Q: How can an antibody grip a site where exposed hydrophobic side chains and a strand's backbone lie among charges of both signs? The target is a resolvase/invertase-type recombinase catalytic domain-containing protein from Frankia.

Target: MTTARSAAFGYIAVQHADEAEIEQFHDELMAYAKDHTLAIVEIYVDRRIIPGSLLRPGLDILISSLKEYDSARVLVPTADHLSPADSVRTAILAHLTALRAVVVVTA

Starting Fv: VH: QVQLQESGPGLVKPSETLSLTCTVSGGRVSSSIWSWIRQPPGKGLEWIGYIYGSERAIYNPSLRSRVTISVDTSKNQFSLKLSSVTAADTAVYYCARLLLDYTTSYFDRAIWGQGTMVTVSS VL: DIQMTQSPSSLSASVGDRVTITCQASQDIDDYLNWYQQKPGKAPKLLIYDATNLDTGVPSRFSGSGSGTDFTFTISSLQPEDIATYYCQQSYSTQITFGLGTKVDIK

Modelled complex:
């Protein structure tokens, strides 16, 4: 009996809307998922992130989608994508953990 | 492939509430940003609003006081209510997934429903 | 909100002609501008996103250019099936606005 692939979401956040950089991050997340037998449900992108701001519509949609899964992985290129600020990043990680998500840094 | 289909009454009386539903197939309503757009006969496109994250709605300021967009995840649908309609609200109404610059699903493509004509008449 | 001024409002050209449509934003919107084609009785179809990128399956005779406030949409060689109304749409703001449209006809 074939085991179903584990579900994963990707998340990318950039301060400057550089589409070539976003494509590179996307390709890294897809490669990681392929190498680890993960089913990518979706990759969300937040552009023009203002440091210290909590406005992250892509992350909000990701969180909404996570509520429909028993558990899933959340792939990020580096932890800074969740936030460059340590305290904010810790709060986001705690929220994702409460939703039974496992955060994976792919880089 | 994701497909969108508008449904609802084609005729609405003045002062009543216009109510439309968009059924999402081939995808999940929870996973994207969903818009309503309208087009009066012979005129251009007017964005009404969008919704994401189940409850986060942004509306066109000119319509904000009369508009509500909502999601029903159990039916995989999102809906439009426009209150106190007049003849000026006669239009083809589209549901759509638009590409937005500050947030997007990387895999999502722009997609539109077929549109449904709503006439406001006595 | 951001107003989009589209010109011309209509034009007629011969098959094979180069067609140029312009769109001007009331403020700097970087490259966050999309172009749509709408044929009579049909829903709009995305042709170009982020000012210059062709959507999947869009013929190469369509192109876009510009950034900031001034944007140009070009059909390099007009074909009979290109009879439509074309709209620009800014995606920079949380509030979406469209241009008024340009109706393109064949002589």
């Amino acid at each position: 009996m074939t085991t179903a692939r584990s579900a994963a979401f990707g998340y990318i956040a950039v301060q400057h809307a550089d589409e070539a950089e976003i494509e590179q991050f996307h390709d890294e997340l897809m490669a990681y998922a392929k190498d680890h037998t993960l089913a990518i449900v979706e990759i969300y992108v937040d552009r023009r992130i203002i440091p210290g701001s909590l406005l992250r519509p892509g992350l909000d949609i990701l969180i909404s989608s996570l509520k429909e899964y028993d558990s899933a992985r959340v792939l990020v290129p580096t932890a800074d994508h969740l936030s460059p600020a340590d305290s904010v990043r810790t709060a986001i990680l705690a929220h994702l953990t409460a939703l039974r998500a496992v955060v994976v840094v792919t880089a | 492939q994701v497909q969108l289909q508008e449904s609802g009454p084609g005729l609405v009386k003045p002062s009543e509430t216009l109510s439309l539903t968009c059924t999402v197939s081939g995808g999940r309503v929870s996973s994207s940003i969903w818009s309503w757009i309208r087009q009066p006969p012979g005129k251009g496109l007017e964005w009404i609003g969008y919704i994401y994250g189940s409850e986060r709605a942004i509306y066109n300021p000119s319509l904000r006081s009369r508009v509500t967009i909502s999601v029903d995840t159990s039916k995989n649908q999102f809906s439009l209510k426009l209150s106190s309609v007049t003849a000026a609200d006669t239009a083809v109404y589209y549901c759509a997934r638009l590409l937005l610059d500050y947030t997007t699903s990387y895999f999502d493509r722009a997609i539109w429903g077929q549109g449904t004509m709503v006439t406001v008449s006595s | 909100d951001i107003q989009m001024t589209q010109s011309p409002s209509s034009l007629s050209a011969s098959v094979g002609d180069r067609v140029t449509i312009t769109c001007q934003a009331s403020q700097d919107i970087d490259d966050y501008l999309n172009w749509y084609q709408q044929k009579p009785g049909k829903a709009p179809k995305l042709l170009i996103y982020d000012a210059t990128n062709l959507d999947t399956g869009v013929p190469s005779r369509f192109s876009g250019s510009g950034s900031g406030t001034d944007f140009t949409f070009t059909i390099s060689s007009l074909q009979p099936e290109d009879i439509a109304t074309y709209y620009c749409q800014q995606s920079y703001s949380t509030q979406i606005t469209f241009g008024l449209g340009t109706k393109v006809d064949i002589k």

A: It has to combine packing with well-placed polar partners. Every structure and binding effect described here is predicted, and none is an experimental measurement. Numbering is sequential along each chain, and antibody residues are marked heavy-chain or light-chain.

Q: What comes of heavy-chain lysine in place of Arg28, methionine in place of Tyr52 and threonine in place of Phe107?

A: This variant scores above the start and becomes the baseline. Lysine keeps the salt bridge to target Glu68. Methionine, in CDR-H2, still packs against target Pro57 and Asp60 but trades Ile61 for Leu55. Threonine gives up phenylalanine's packing around target Ile43. The pose also shifts, so credit cannot be assigned from this variant alone.

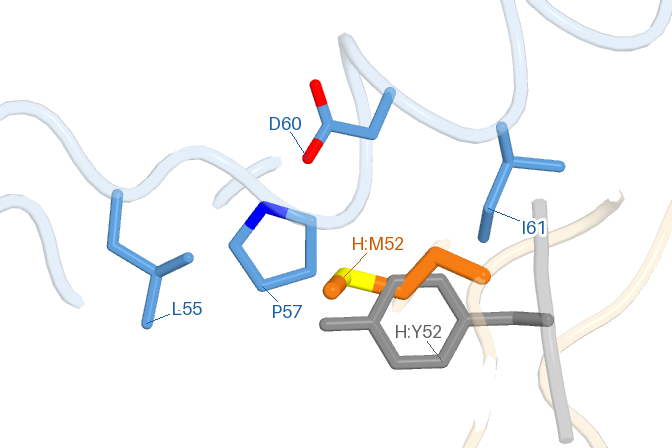
Heavy-chain methionine (orange) in place of Tyr52 (gray), with target Leu55, Pro57, Asp60 and Ile61 (blue). Each close-up shows one of several predicted models, with close polar atoms joined by dashes; the text counts only contacts that most of the models share.

Q: And heavy-chain proline in place of Ser30, tryptophan in place of Ser32 and alanine in place of Tyr102?

A: It scores far below the baseline, with no reliable pose. Heavy-chain Ser30 normally hydrogen-bonds to target Ser64, Ser65 and Glu68, and the tyrosine covers target Pro57, Gly58 and Ile61. Lost contacts or tryptophan's bulk could be responsible.

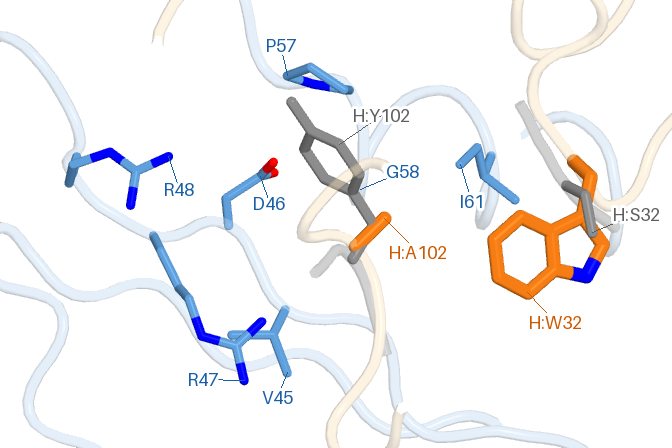
Heavy-chain Ala102 and Trp32 mutations, with target Val45, Arg48, Pro57 and Ile61.

Q: What about serine in place of heavy-chain Gly53?

A: That scores far below the baseline. Serine hydrogen-bonds to target Ser64, which glycine only grazes, but heavy-chain Ser30 and Ser31 lose bonds to that helix. Even a small side chain may disturb the fit here.

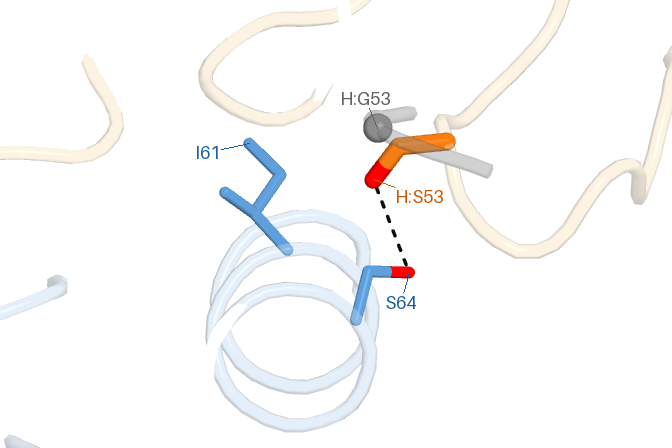
Serine in place of heavy-chain Gly53, with target Ile61 and Ser64.

Q: Suppose tyrosine returns in place of heavy-chain Met52?

A: The reversion scores far below the baseline. Packing moves from target Leu55 back to Ile61, and CDR-H1 loses hydrogen bonds to target Ser64 and Ser65. This isolates methionine's value in this background, perhaps because a flexible chain seats better than a rigid ring.

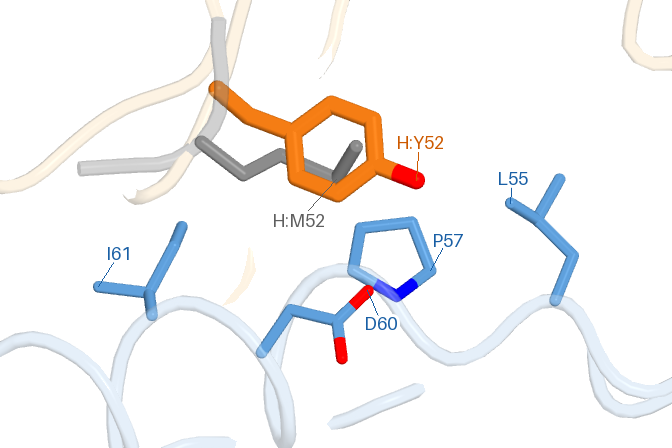
Tyrosine in place of heavy-chain Met52, with target Leu55, Pro57, Asp60 and Ile61.

Q: How about heavy-chain alanine in place of Ser54 and histidine in place of Arg56?

A: Together they score far below the baseline. Alanine loses serine's hydrogen bonds to target Ser64, while histidine replaces the salt bridge to target Asp60 with a hydrogen bond. Mostly uncharged, histidine is probably a poorer partner for that carboxylate.

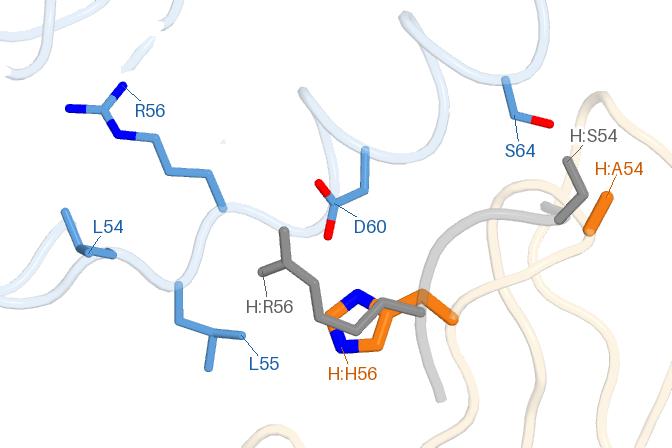
Heavy-chain Ala54 and His56 mutations, with target Leu55, Asp60 and Ser64.

Q: And aspartate in place of light-chain Ser91?

A: It scores far below the baseline. A backbone hydrogen bond to target Arg48 gives way to a salt bridge, but heavy-chain bonds to target Ser64 and Ser65 disappear. An attractive local charge pair may cost fit elsewhere.

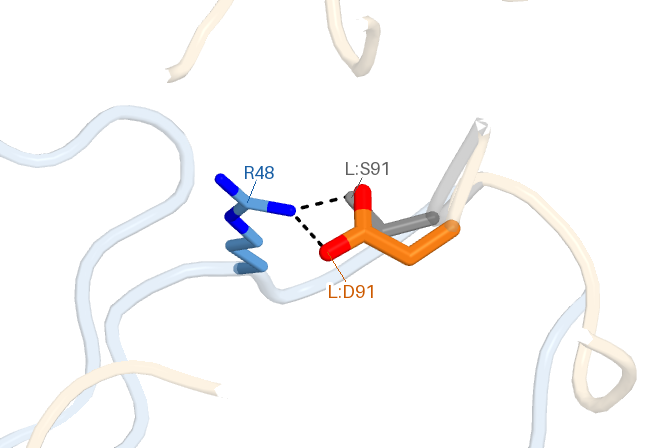
Aspartate in place of light-chain Ser91, with target Arg48 and the old binder overlaid on the new pose.

Q: What of heavy-chain arginine in place of Ser30 and leucine in place of Gly53?

A: This pair scores far below the baseline, and its placement is uncertain. Both original residues lie against target Ser64, so larger side chains may crowd the helix.

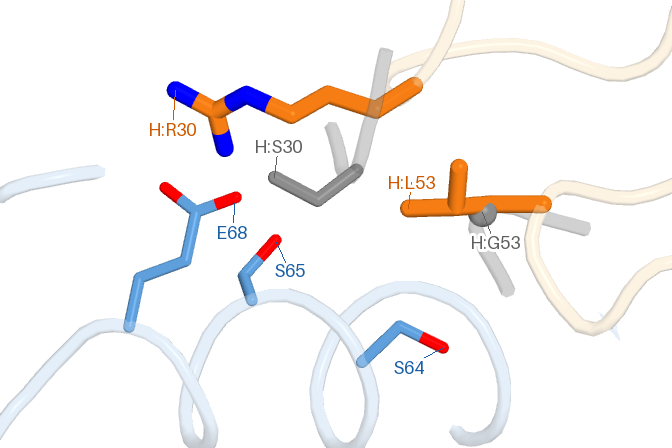
Heavy-chain Arg30 and Leu53 mutations, with target Ser64, Ser65 and Glu68.

Q: What follows from heavy-chain tryptophan in place of Ile33 and serine in place of Glu55?

A: The variant scores far below the baseline, without a dependable pose. Isoleucine rests against target Ile61, where tryptophan may not fit, and serine cannot reproduce glutamate's salt bridge to target Lys67.

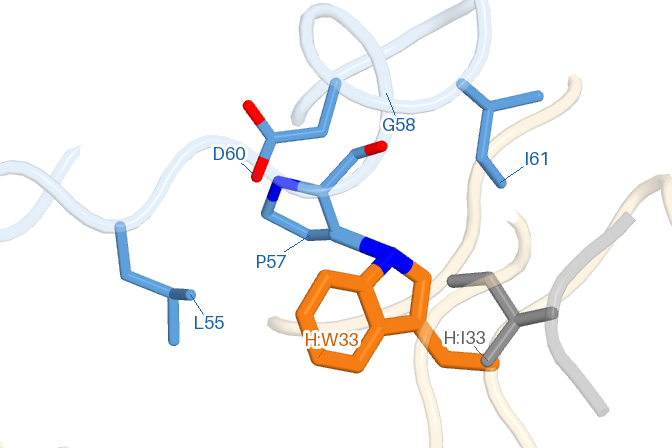
Tryptophan in place of heavy-chain Ile33, with target Pro57, Asp60 and Ile61.

Q: And heavy-chain leucine in place of Gly53, threonine in place of Asp101 and lysine in place of Thr104?

A: These score far below the baseline, leaving the pose unresolved. The mutations remove aspartate's salt bridge to target Arg48 and put a long cation where threonine nestles against target His26, Ile43 and Val45. Losing the glycine could also contribute.

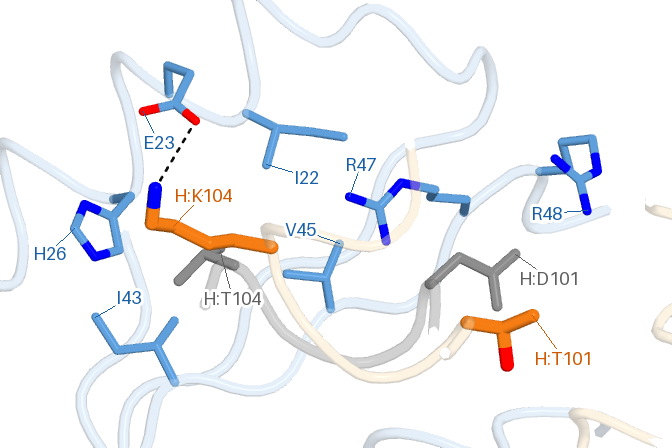
Heavy-chain Thr101 and Lys104 mutations, with target His26, Ile43, Val45, Arg47 and Arg48.

Q: How about heavy-chain alanine in place of Ser31 and glutamine in place of Ser54?

A: This scores above the baseline, and both mutations carry forward. Alanine surrenders a hydrogen bond to target Ser65. Glutamine still bonds to target Ser64, and now also packs against Lys67 and hydrogen-bonds to Glu68 on that helix. Its reach plausibly helps, though neither mutation is isolated.

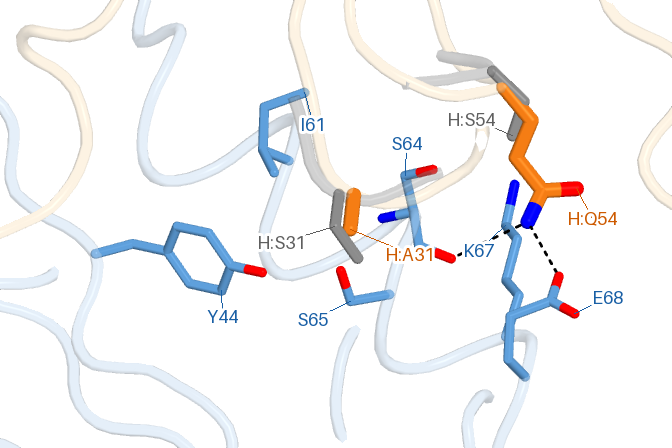
Heavy-chain Ala31 and Gln54 mutations, with target Ser64, Ser65, Lys67 and Glu68.

Q: What about light-chain proline in place of Tyr32 and tryptophan in place of Tyr92?

A: They score below the baseline. Target Arg48 loses its hydrogen bonds to both positions and to light-chain Ser91. Tryptophan lies against that arginine, but packing apparently cannot replace polar partners.

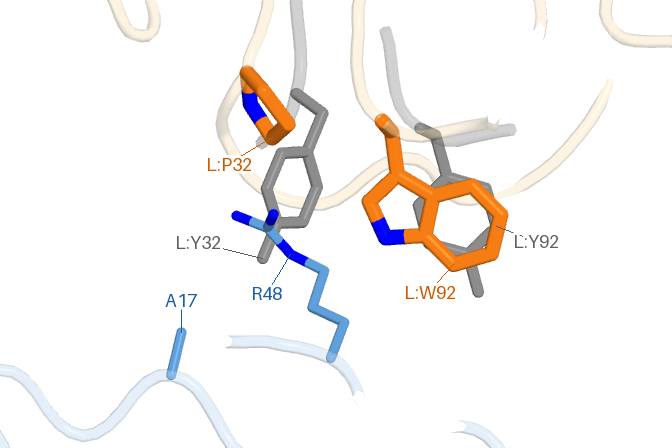
Light-chain Pro32 and Trp92 mutations, with target Ala17 and Arg48.

Q: And glycine in place of heavy-chain Ala31, with arginine in place of light-chain Tyr32?

A: The combination scores below the baseline. Glycine, like alanine, only brushes the target. Arginine puts positive charge beside target Arg48, which again loses its light-chain hydrogen bonds, so repulsion is a likely cause.

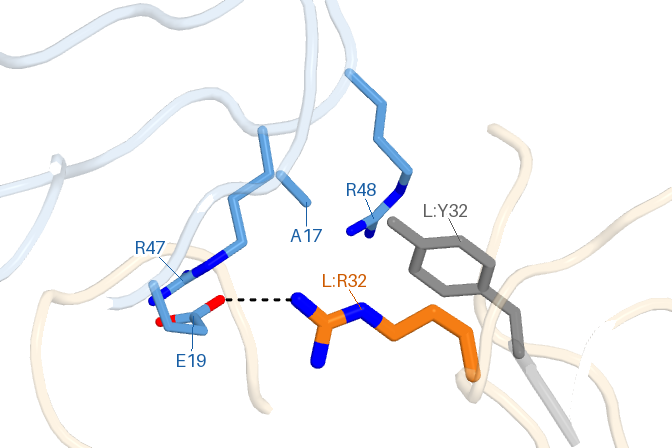
Arginine in place of light-chain Tyr32, with target Glu19, Arg47 and Arg48.

Q: What does alanine in place of heavy-chain Thr104 do?

A: It scores above the baseline and replaces it. Alanine loses threonine's hydrogen bond to target His26 and contact with Val45, but keeps packing against target His26 and Ile43. Its backbone still pairs with target Ile43 and gains a bond to Arg47, while heavy-chain Thr107 gains one to target Glu42. The smaller residue may let CDR-H3 settle better.

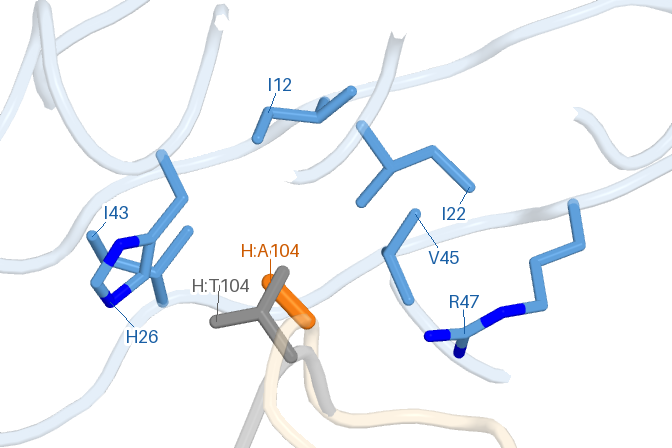
Alanine in place of heavy-chain Thr104, with target His26, Ile43, Val45 and Arg47.

Q: And heavy-chain histidine in place of Ser30 and leucine in place of Arg56?

A: That variant scores far below the baseline. Histidine keeps none of serine's contacts with target Ser64 and Glu68, and leucine forfeits the salt bridge to target Asp60. Neighbouring CDR-H2 packing also thins, suggesting a looser fit along the helix.

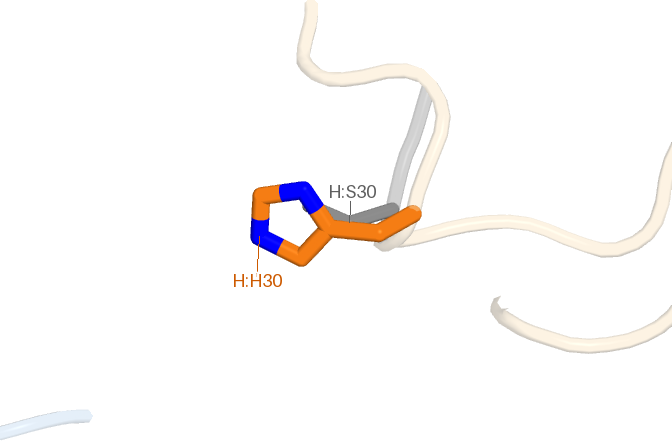
Histidine in place of heavy-chain Ser30, with the old binder overlaid on the new pose.

Q: How does leucine in place of heavy-chain Thr103 fare?

A: It scores below the baseline. Threonine packs against target Glu42 and Tyr44 and bonds through its backbone to Arg47, whereas leucine merely skims target Val45 and Arg47. Neighbouring contacts go too, so the larger side chain probably displaces the loop.

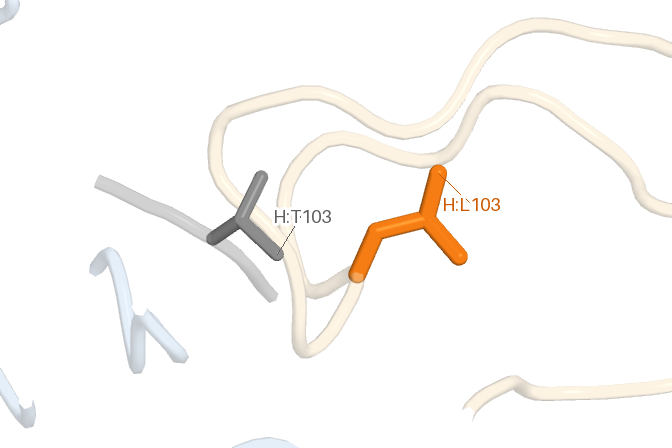
Leucine in place of heavy-chain Thr103, with the old binder overlaid on the new pose.

Q: What of heavy-chain phenylalanine in place of Ser30, methionine in place of Tyr50 and valine in place of Thr103?

A: The trio scores below the baseline. Phenylalanine keeps the backbone bond to target Ser64, and methionine loses only a faint contact with target Leu55. Valine sheds threonine's contacts much as leucine does, despite matching threonine's shape, so the hydroxyl may matter beyond size.

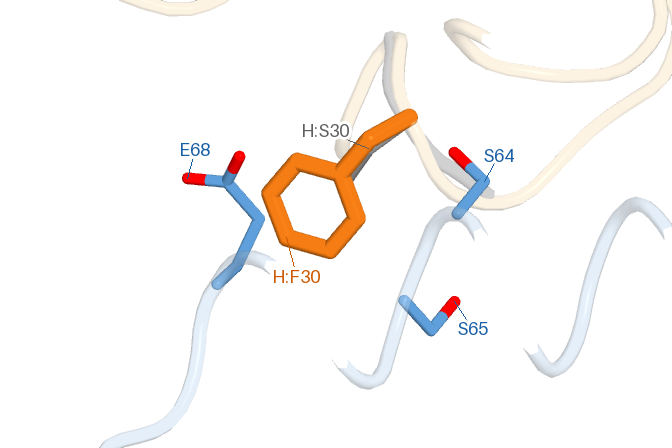
Phenylalanine in place of heavy-chain Ser30, with target Ser64, Ser65 and Glu68.

Q: And heavy-chain isoleucine in place of Ala31, tryptophan in place of Ile33 and glutamine in place of Tyr102?

A: This scores far below the baseline and yields no trustworthy pose. The first two mutations add bulk near target Ile61, and the third removes a ring lying against target Tyr44. Their separate effects are unknown.

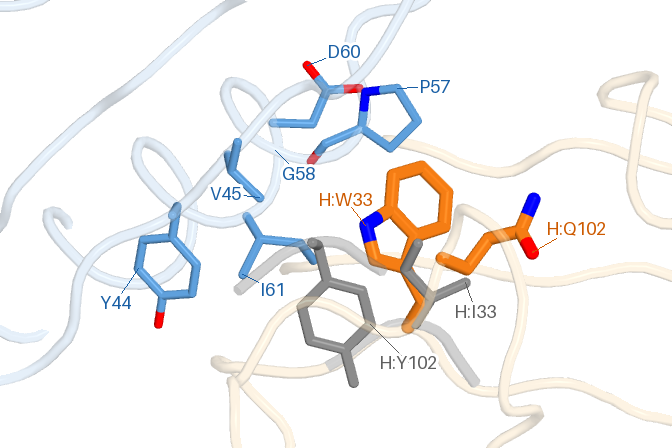
Heavy-chain Trp33 and Gln102 mutations overlaid on the earlier pose, with target Tyr44, Val45 and Ile61.

Q: Which design is best overall?

A: The variant that introduces heavy-chain Ala104 scores far above the start, with a confidently predicted interface. It also carries heavy-chain Lys28, Ala31, Met52, Gln54 and Thr107.

Its sequence: VH: QVQLQESGPGLVKPSETLSLTCTVSGGKVSASIWSWIRQPPGKGLEWIGYIMGQERAIYNPSLRSRVTISVDTSKNQFSLKLSSVTAADTAVYYCARLLLDYTASYTDRAIWGQGTMVTVSS VL: DIQMTQSPSSLSASVGDRVTITCQASQDIDDYLNWYQQKPGKAPKLLIYDATNLDTGVPSRFSGSGSGTDFTFTISSLQPEDIATYYCQQSYSTQITFGLGTKVDIK

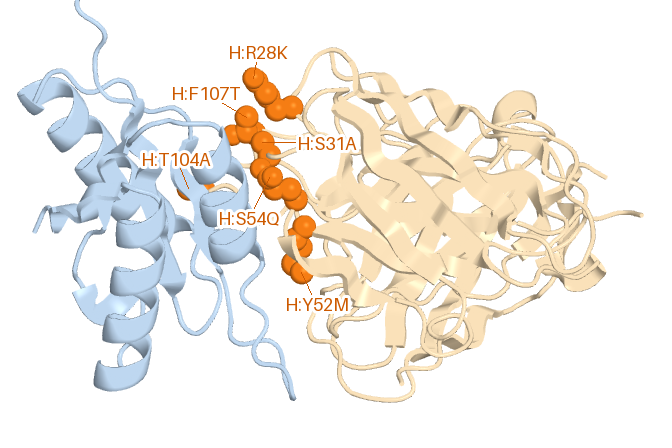
The final complex, with the target pale blue, the binder pale orange and mutated side chains as orange spheres.

Q: What does this target want from a binder?

A: Around the target's Leu55 to Glu68 stretch, the predictions favor aliphatic packing from heavy-chain Ile33 and Met52, hydrogen bonds from heavy-chain Ser30 and Gln54, and complementary charges from heavy-chain Glu55 and Arg56. Along the target strand, they favor backbone hydrogen bonding by an aromatic, a small polar and a tiny residue: heavy-chain Tyr102, Thr103 and Ala104. Target Arg48 is best served by neutral hydrogen-bonding partners, light-chain Tyr32, Ser91 and Tyr92.

The predictions disfavor replacing heavy-chain Gly53, tyrosine at heavy-chain position 52, purely hydrophobic residues at heavy-chain position 103 and, less certainly, tryptophan at heavy-chain position 33 or positive charge beside target Arg48. A new contact is worth judging by what it costs the rest of the interface.